# Design review of a minibinder against a bacterial transposase IS200-like domain-containing protein

Target sequence: MVRSAREKSASGIYHVMLRGINRQDIFCDAEDYWHFLEIVKRVKESGSCIIYGYCLMENHVHLLLSERGQELAVIMKRIGTSYAWWYNKKYDRVGHLFQNRFRSEAVETEAYLLGVLRYIHHNPVKAKLSLTPELYKWSSYQAYCRGQDDFGITDTTLVLNTLNCDIESAVKQFIDFMEQKSNEQFLDDSSKERKSDVQLICEIKELLNGQALDSLQSMETRNRNEIIQRIKGKTGVTQRQIARVTGLHPSIVFKA

Starting binder, 64 residues: MRSRRGGSLTEAEKYELAADIEDAFQELAFAIADILGLNESQKRELGRALSDLQYEITKRIMSA

Predicted complex (target, then binder):
């Protein structure tokens, strides 16, 4: 059921999705991911919330969190405003970075909590950003696999304690649950399959009409920007990937 | 062109190096899985093996 006001959670736990306006990338390099996580850490350390899980994708973020000292809307405004200000300064932008209204679902059962964690941790695999959830650095999955979060963001205790009182057994049970196949859909069920570097290189060569890929580095700026804009318009590519395969500096790719 | 410096890395340089290493691990994982035709169980084993190394390298970069 769709409502005009956000559903309140009796448990205080929410699954939240925050998306870039017009589905634009909100993370262009590793510094962006780290800065967002540092903001989340500071908001959590202020006592406002507890973070049970996260997954940072190029153009959207999933958070699984509970209210503790502030309402969800205030928590999300603090996170979104702080990151947007920093992102706009870094990339010489003005205007909104995120869609006006974040999406949320109340999480009222342990079964639903685990299902959401499985869903968000597998988003990078579904999008072909990572071969397995373990390899995707920008999610909370690694913290659960290790039984603790060395970066101080994710509280794994609630989830692992519901599975087993012994931490090693709880982690094994968590991983077994995460590896079960599921067709469940939650807040953001639109994923684009990421192009491989090989696929992207082939498509760029087609745009260059047989010229070598490295010709982009010496190309006249207006022509280069037109080609970069066409590459950026393709589905399943990111600016980091474009910079990697072309050898162009990330700022050139961003500003085109 | 990336500038070269003698001495310690800046925070921005640490982030970029860590990102390059992460991208390399993802491409390596995909390449191994494709070349060897790994099934889902084998992909999970590969992911676990590479994840520990990726994590330790990133920690060392960020503490450098």
């Amino acid at each position: 059921m769709v409502r005009s006001a956000r559903e309140k959670s009796a448990s205080g736990i929410y699954h939240v999705m925050l998306r870039g306006i017009n589905r634009q990338d909100i993370f262009c390099d590793a510094e962006d991911y780290w800065h967002f996580l540092e903001i989340v850490k500071r908001v959590k350390e202020s006592g406002s919330c507890i973070i049970y899980g996260y997954c940072l994708m190029e153009n959207h973020v999933h958070l699984l969190l509970s209210e503790r000292g502030q309402e969800l809307a205030v928590i999300m405004k603090r996170i979104g405003t702080s990151y947007a200000w920093w992102y706009n300064k870094k990339y010489d932008r003005v205007g909104h970075l995120f869609q006006n209204r974040f999406r949320s679902e109340a999480v009222e059962t342990e079964a639903y909590l685990l299902g959401v964690l499985r869903y968000i941790h597998h988003n990078p695999v579904k999008a072909k950003l990572s071969l397995t959830p373990e390899l995707y650095k920008w999610s909370s999955y690694q913290a659960y696999c290790r039984g603790q979060d060395d970066f101080g963001i994710t509280d794994t205790t609630l989830v692992l304690n519901t599975l087993n009182c012994d931490i090693e057994s709880a982690v094994k049970q968590f991983i077994d649950f995460m590896e079960q196949k599921s067709n469940e859909q939650f807040l953001d069920d639109s994923s684009k399959e990421r192009k491989s570097d090989v696929q992207l290189i082939c498509e760029i060569k087609e745009l260059l009409n047989g010229q070598a890929l490295d010709s982009l580095q010496s190309m006249e700026t207006r022509n280069r920007n037109e080609i970069i804009q066409r590459i950026k318009g393709k589905t399943g590519v990111t600016q980091r990937q474009i910079a990697r395969v072309t050898g162009l500096h990330p700022s050139i790719v961003f500003k085109a | 062109m990336r500038s070269r410096r003698g001495g310690s890395l800046t925070e921005a340089e640490k982030y970029e190096l860590a990102a390059d290493i992460e991208d390399a691990f993802q491409e390596l994982a995909f390449a191994i899985a494709d070349i060897l035709g790994l099934n889902e169980s084998q992909k999970r084993e590969l992911g676990r093996a590479l994840s520990d190394l990726q994590y330790e390298i990133t920690k060392r970069i960020m503490s450098a």

The starting binder laid two helices across the target's Lys128–Lys137 stretch. Helix 1 also reached target Glu31, Trp34, Asp197, Arg240 and Arg244, while helix 2 extended to target Arg146, Asp150, Phe151 and Glu179. All structures and outcomes here were computed, with nothing measured experimentally. Each variant was made from the baseline, the best design up to that point, and compared with it.

1. Lys43Phe replaced a helix 2 lysine that rested against target Leu131. The mutation was predicted to be strongly deleterious and was dropped. The binder could no longer be placed reliably, so no new contacts could be assigned. Lysine can lay its hydrocarbon stem against a leucine while keeping its charged tip in water, an arrangement that a bulky ring may have upset.

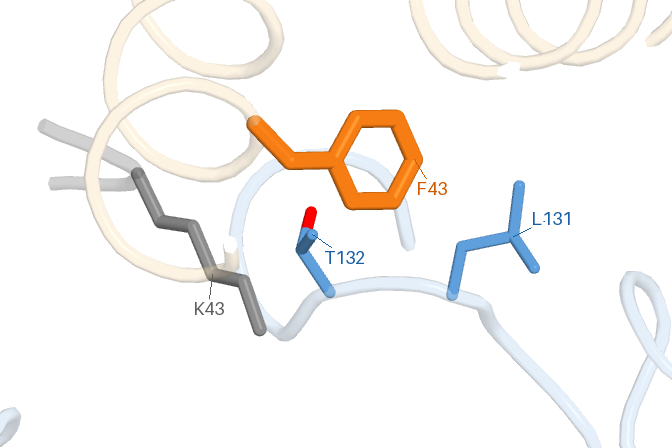
Lys43Phe is shown beside target Leu131 and Thr132, with the old side chain gray, the new one orange and target residues blue. Each close-up shows one of several predicted models, with close polar atoms joined by dashes; only those that persist from model to model count as bonds in the text.

2. Lys43Leu put an aliphatic side chain at the same contact with target Leu131. This was a predicted loss, and Lys43 stayed. Again, no dependable binding geometry emerged. The two results suggested that this position needed a polar end despite its nonpolar neighbor.

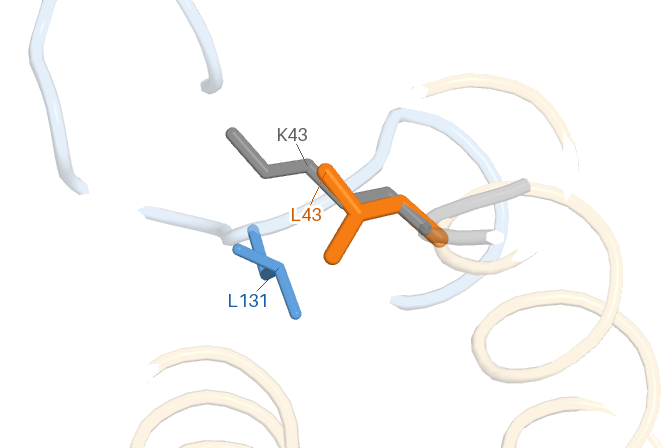
Lys43Leu is shown beside target Leu131.

3. Glu16Gln removed the charge from a helix 1 residue with no consistent target contact. It was predicted to be neutral and was not adopted. The glutamine found no partner either, which probably explained the result. The salt bridge from binder Arg48 to target Glu134 disappeared without evident cost.

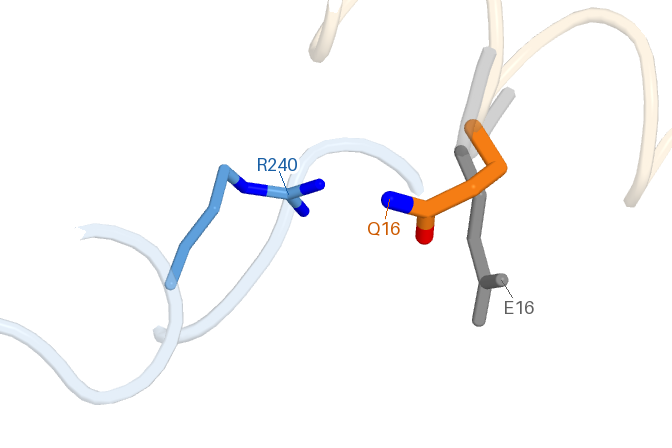
Glu16Gln is shown with target Arg240.

4. Glu22Gln + Gln26Asn + Lys43Glu altered both helices. Binder Glu22 had leaned on target Lys137, Gln26 had hydrogen-bonded to target Ser130 and the Leu135 backbone, and Lys43 had touched target Leu131. The combination was predicted to be neutral, and the baseline stood. Gln22 and Glu43 kept the same neighbors, while the shorter Asn26 stayed against target Ser130 but bonded to the Leu129 backbone. Tolerance of the charge reversal, at least in this combination, suggested that polarity mattered more than sign at position 43.

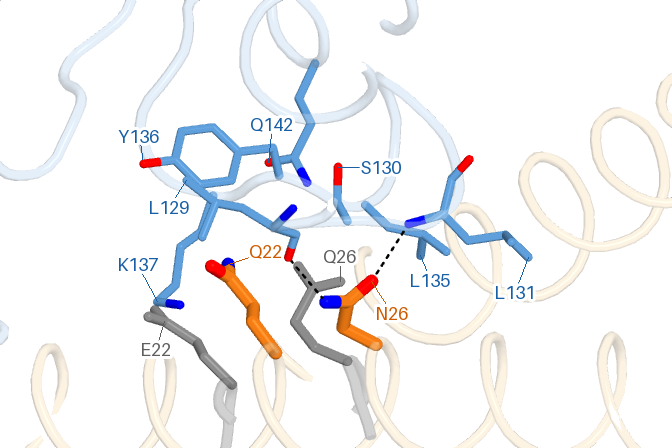
Gln26Asn + Glu22Gln is shown with target residues including Leu129, Ser130, Leu135 and Lys137.

5. Glu22Asn + Tyr55His + Thr58His changed the helix 1 contact with target Lys137 and two positions late in helix 2. Binder Tyr55 had covered target Arg146, Asp150 and Phe151, hydrogen-bonding to the aspartate, while Thr58 had only grazed target Trp34 and Lys137. A predicted gain made this the baseline. Asn22 remained against target Lys137, and His55 kept the target Arg146 contact and Asp150 bond. His58 added a hydrogen bond to target Lys137. Elsewhere, binder Gln26 settled against target Leu135 and binder Tyr15 left target Glu31. The longer reach of His58 may have helped, but no mutation was tested separately.

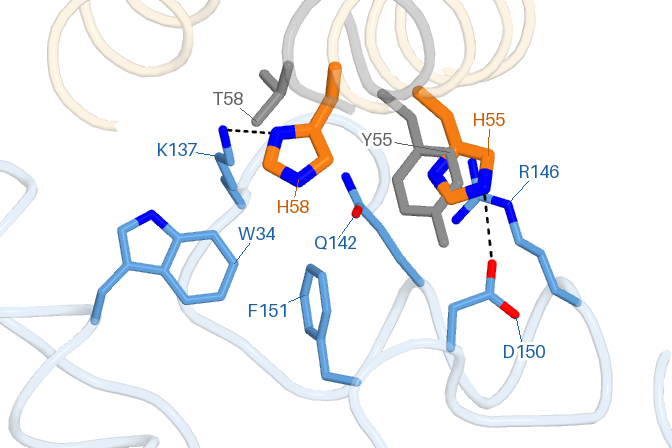
Tyr55His + Thr58His is shown with target residues including Lys137, Arg146, Asp150 and Phe151.

6. Asn22Ser + Phe30Gln + Arg44Gln replaced the asparagine beside target Lys137, a helix 1 ring lying along target Leu129–Leu131, and a helix 2 arginine that salt-bridged target Glu179 and hydrogen-bonded to target His122. The variant was predicted to be deleterious and was discarded. Ser22 kept its neighbor, but Gln30 only brushed target Leu131, and Gln44 touched target Glu179 with neither polar interaction left. Reduced loop coverage, the missing charge pair or both could have been responsible.

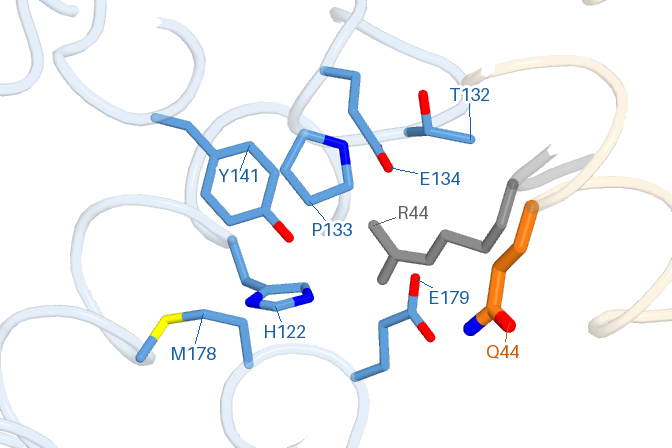
Arg44Gln is shown with target residues including His122, Glu134 and Glu179.

7. Glu16Gln was tried on the current baseline, where the glutamate sat near the similarly charged target Asp29. It was predicted to be beneficial and was carried forward. Gln16 made only light contact with target Asp29, Ala30 and Glu31, so relief of repulsion was the likely reason. That also fitted variant 3, whose baseline had shown no such repulsion to relieve.

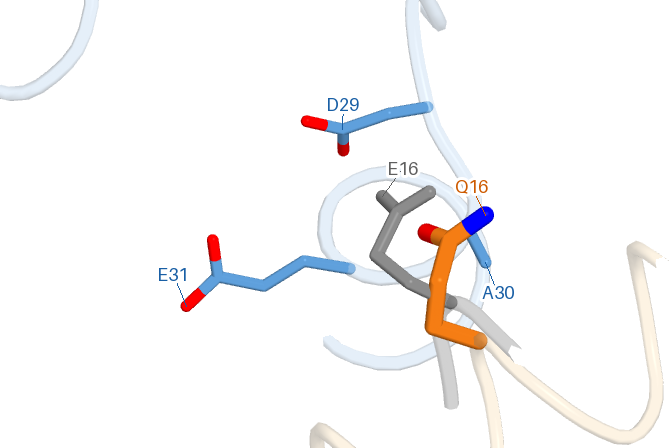
Glu16Gln is shown with target Asp29, Ala30 and Glu31.

8. Leu50Gln introduced an amide at a helix 2 position in marginal contact with target Leu135. The result was a predicted loss, so Leu50 remained. Gln50 made the same faint contact, leaving the result unexplained at the interface. The leucine may have supported packing between the binder's helices.

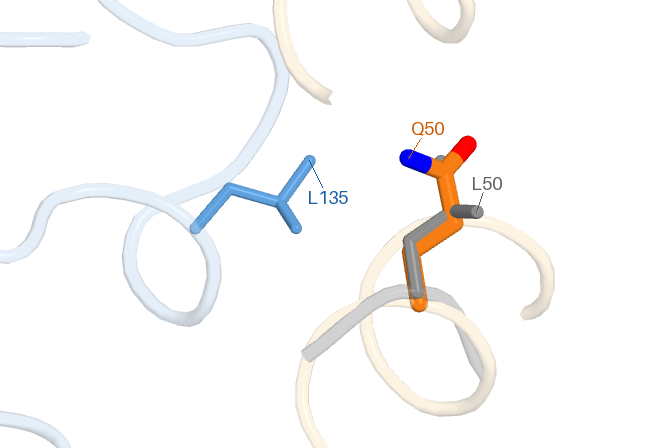
Leu50Gln is shown near target Leu135, with the old binder superimposed on the new pose.

9. Gln54Asp placed an acid on helix 2 where glutamine had skimmed target Leu135 and Gln142. It gave a predicted gain and joined the baseline. Asp54 formed a salt bridge with target Lys137, the likely source of the benefit. Binder His55 and His58 also settled against target Asp150 and Phe151, respectively, although binder Ser51 lost a hydrogen bond to target Arg146.

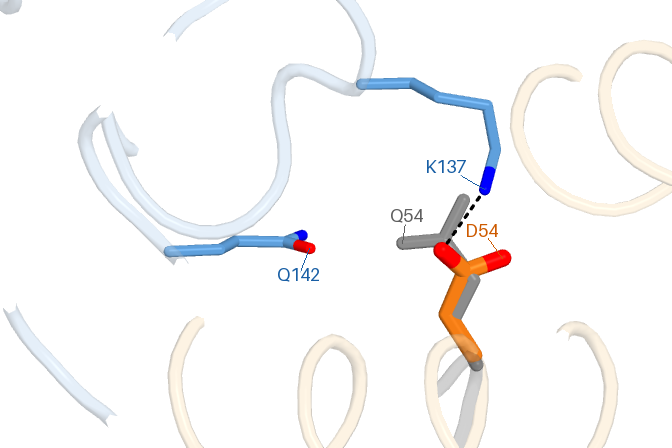
Gln54Asp is shown with target Lys137 and Gln142, with the old binder overlaid on the new pose.

10. Ala18Val enlarged a helix 1 residue that just reached target Lys137. The mutation was predicted to be neutral and was left out. Val18 pressed more closely on that lysine, binder His58 met target Asp150, and binder Met62 met target Trp34. Binder His55, however, lost its packing against target Asp150, so the changes may have offset one another.

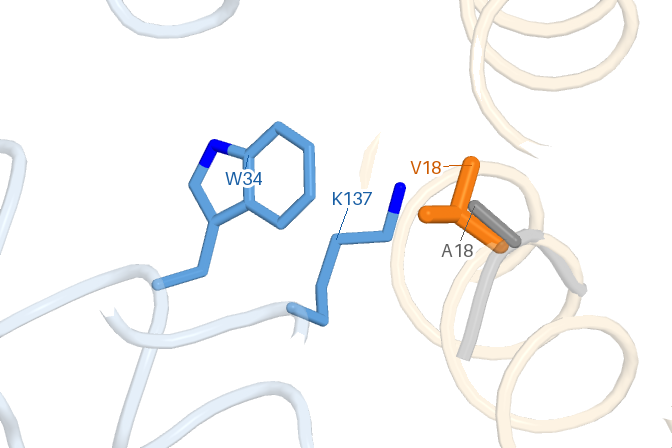
Ala18Val is shown with target Trp34 and Lys137.

11. Ser51Ala removed the hydroxyl from a helix 2 serine that lay against target Glu134 and Leu135 and hydrogen-bonded to the Glu134 backbone and target Gln142. The predicted effect was neutral, leaving the baseline unchanged. Ala51 kept the packing without those bonds, and binder Arg48 gained a salt bridge to target Glu134. Either that bridge compensated or the hydroxyl had contributed little.

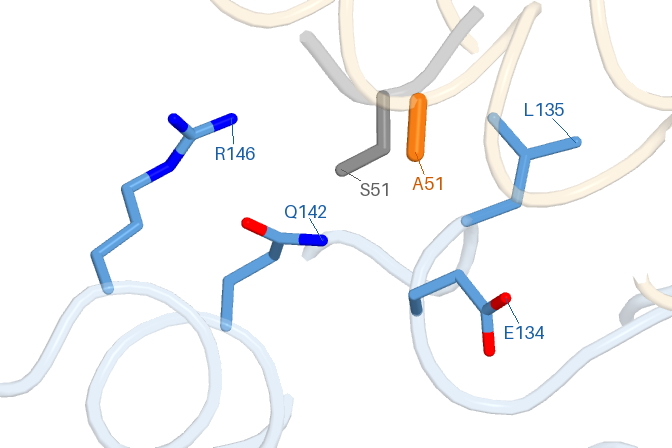
Ser51Ala is shown with target Glu134, Leu135, Gln142 and Arg146.

12. Phe25Leu trimmed a helix 1 side chain at the edge of target Leu135. It was predicted to be neutral and was not retained. Leu25 was equally peripheral, suggesting that the ring offered the target little. Binder His55 lost its packing against target Asp150 without apparent penalty.

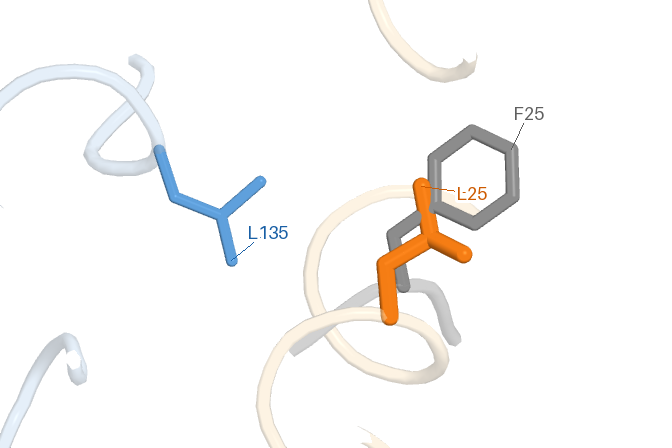
Phe25Leu is shown near target Leu135.

13. Phe30Leu made the same substitution where the ring spanned target Lys128, Leu129, Ser130 and Leu131. Here it brought a predicted loss, and Phe30 was kept. Leu30 reached only target Leu131, which binder Leu46 now also touched. Binder His55 and His58 lost their packing against target Asp150 and Phe151. As in variant 6, the loop seemed to favor a broad ring, and hydrophobicity alone did not appear sufficient.

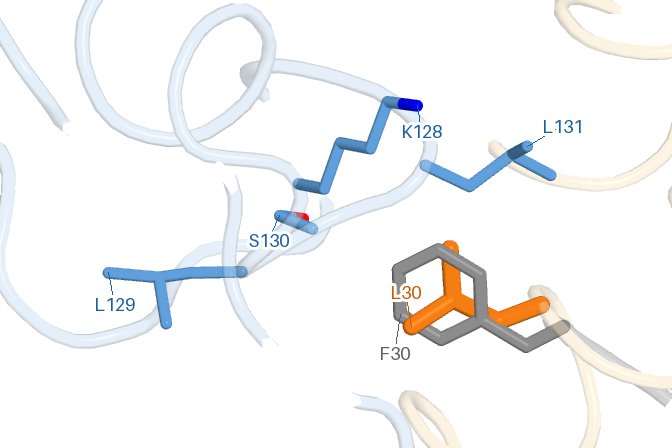
Phe30Leu is shown with target Lys128 through Leu131.

14. Ala19Val added bulk on helix 1 where alanine lightly touched target Ala30, Lys137 and Trp138. It was predicted to be deleterious and was dropped. Val19 made fuller contact with target Ala30 and Trp138, but binder His58 lost its hydrogen bond to target Lys137. The branched side chain may have crowded this spot and disturbed the nearby polar interactions.

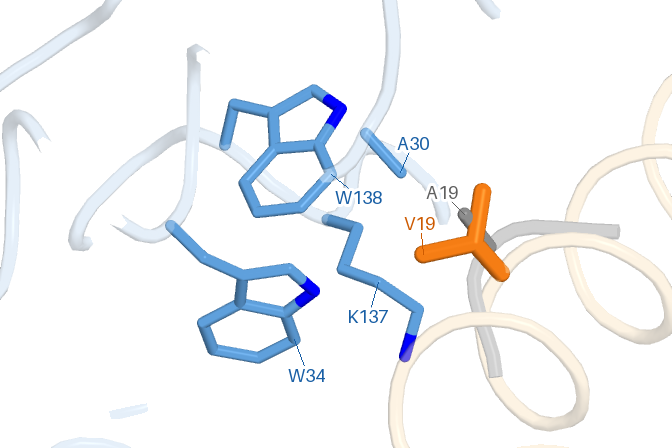
Ala19Val is shown with target Ala30, Trp34, Lys137 and Trp138.

15. Asp23Lys + Phe25Met + Phe30Leu changed helix 1 residues that had, respectively, salt-bridged target Arg240, grazed target Leu135 and covered target Lys128–Leu131. This was a predicted loss, and the baseline held. Lys23 had no lasting partner, Met25 stayed peripheral, and Leu30 again reached only target Leu131. Binder Ala19 and Leu46 gained contact with target Trp138 and Leu131, while binder His55 lost its bond and packing to target Asp150. Phe30Leu had been unfavorable alone, so any added cost of the broken salt bridge remained uncertain.

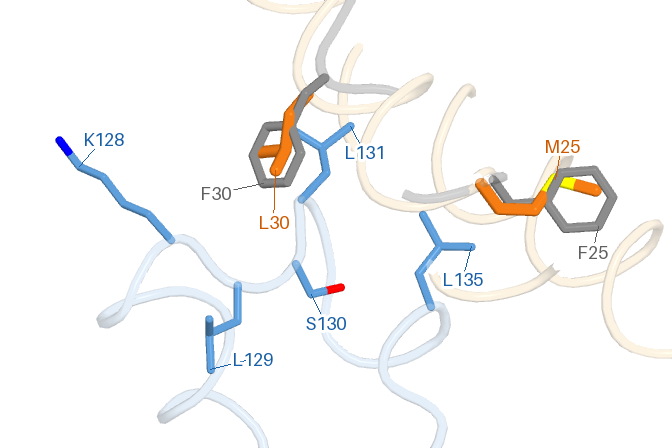
Phe30Leu + Phe25Met is shown with target Lys128 through Leu131 and Leu135.

16. Ala19Gly + Phe25Leu + Ser51Ala shrank three side chains. Binder Ala19 had brushed target Ala30, Lys137 and Trp138, Phe25 had skirted target Leu135, and Ser51 had bonded to target Gln142 and the Glu134 backbone. The combination was predicted to be beneficial and became the baseline. Gly19 and Leu25 kept the same light contacts, while Ala51 rested against target Glu134 and Leu135 and bonded through its backbone to target Arg146. Binder Gln16 gained a hydrogen bond to the target Ala30 backbone, and binder Tyr15 reached target Phe151, although binder His55 and His58 lost some packing. Glycine may have let helix 1 sit closer. The other two mutations had each been neutral, but Ala19Gly was never tested alone, so the gain belonged to the set.

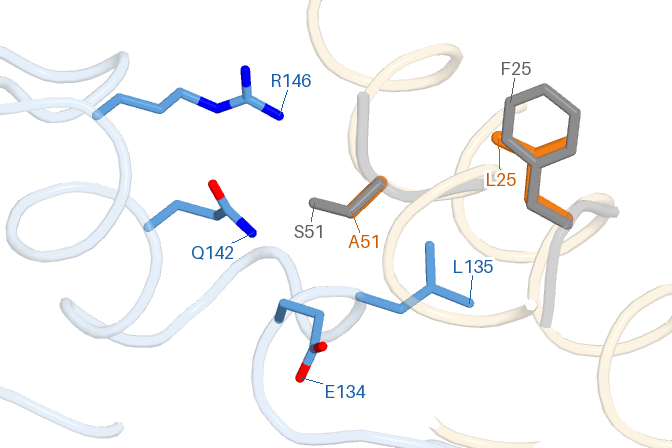
Ser51Ala + Phe25Leu is shown with target Glu134, Leu135, Gln142 and Arg146.

Variant 16 was the best design overall, with a large predicted gain over the start and a confidently modelled interface. It carried Glu16Gln + Ala19Gly + Glu22Asn + Phe25Leu + Ser51Ala + Gln54Asp + Tyr55His + Thr58His.

Final sequence: MRSRRGGSLTEAEKYQLAGDINDALQELAFAIADILGLNESQKRELGRALADLDHEIHKRIMSA

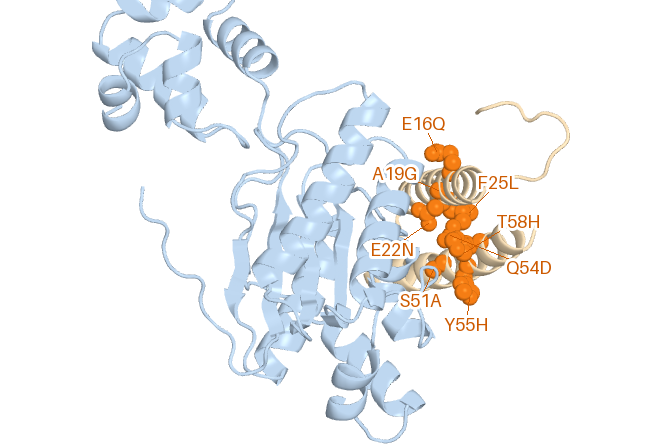
The final complex is shown with the target pale blue, the binder pale orange and side chains differing from the start as orange spheres.

The predictions favored a binder that covered the target's Lys128–Leu131 loop with an aromatic ring at position 30, while binder Ala29, Ala33, Lys43 and Leu46 surrounded target Leu131. Binder Gln26 supplied hydrogen bonds to target Ser130 and the nearby backbone, and a small residue at 51 fitted against target Glu134 and Leu135.

Around this center, the predictions favored complementary charges. The clearest case was binder Asp54 against target Lys137, alongside binder Arg44 and Arg48 against target Glu179 and binder Asp52 against target Arg146. An uncharged amide at 16 suited the acidic target Asp29–Glu31 patch. Histidines at 55 and 58, bonded to target Asp150 and Lys137, were favored only as part of a combination, as were binder Asn22 and Gly19.

The predictions argued against hydrophobic replacements at 43, glutamine at 50, added bulk at 19 and loss of the ring at 30.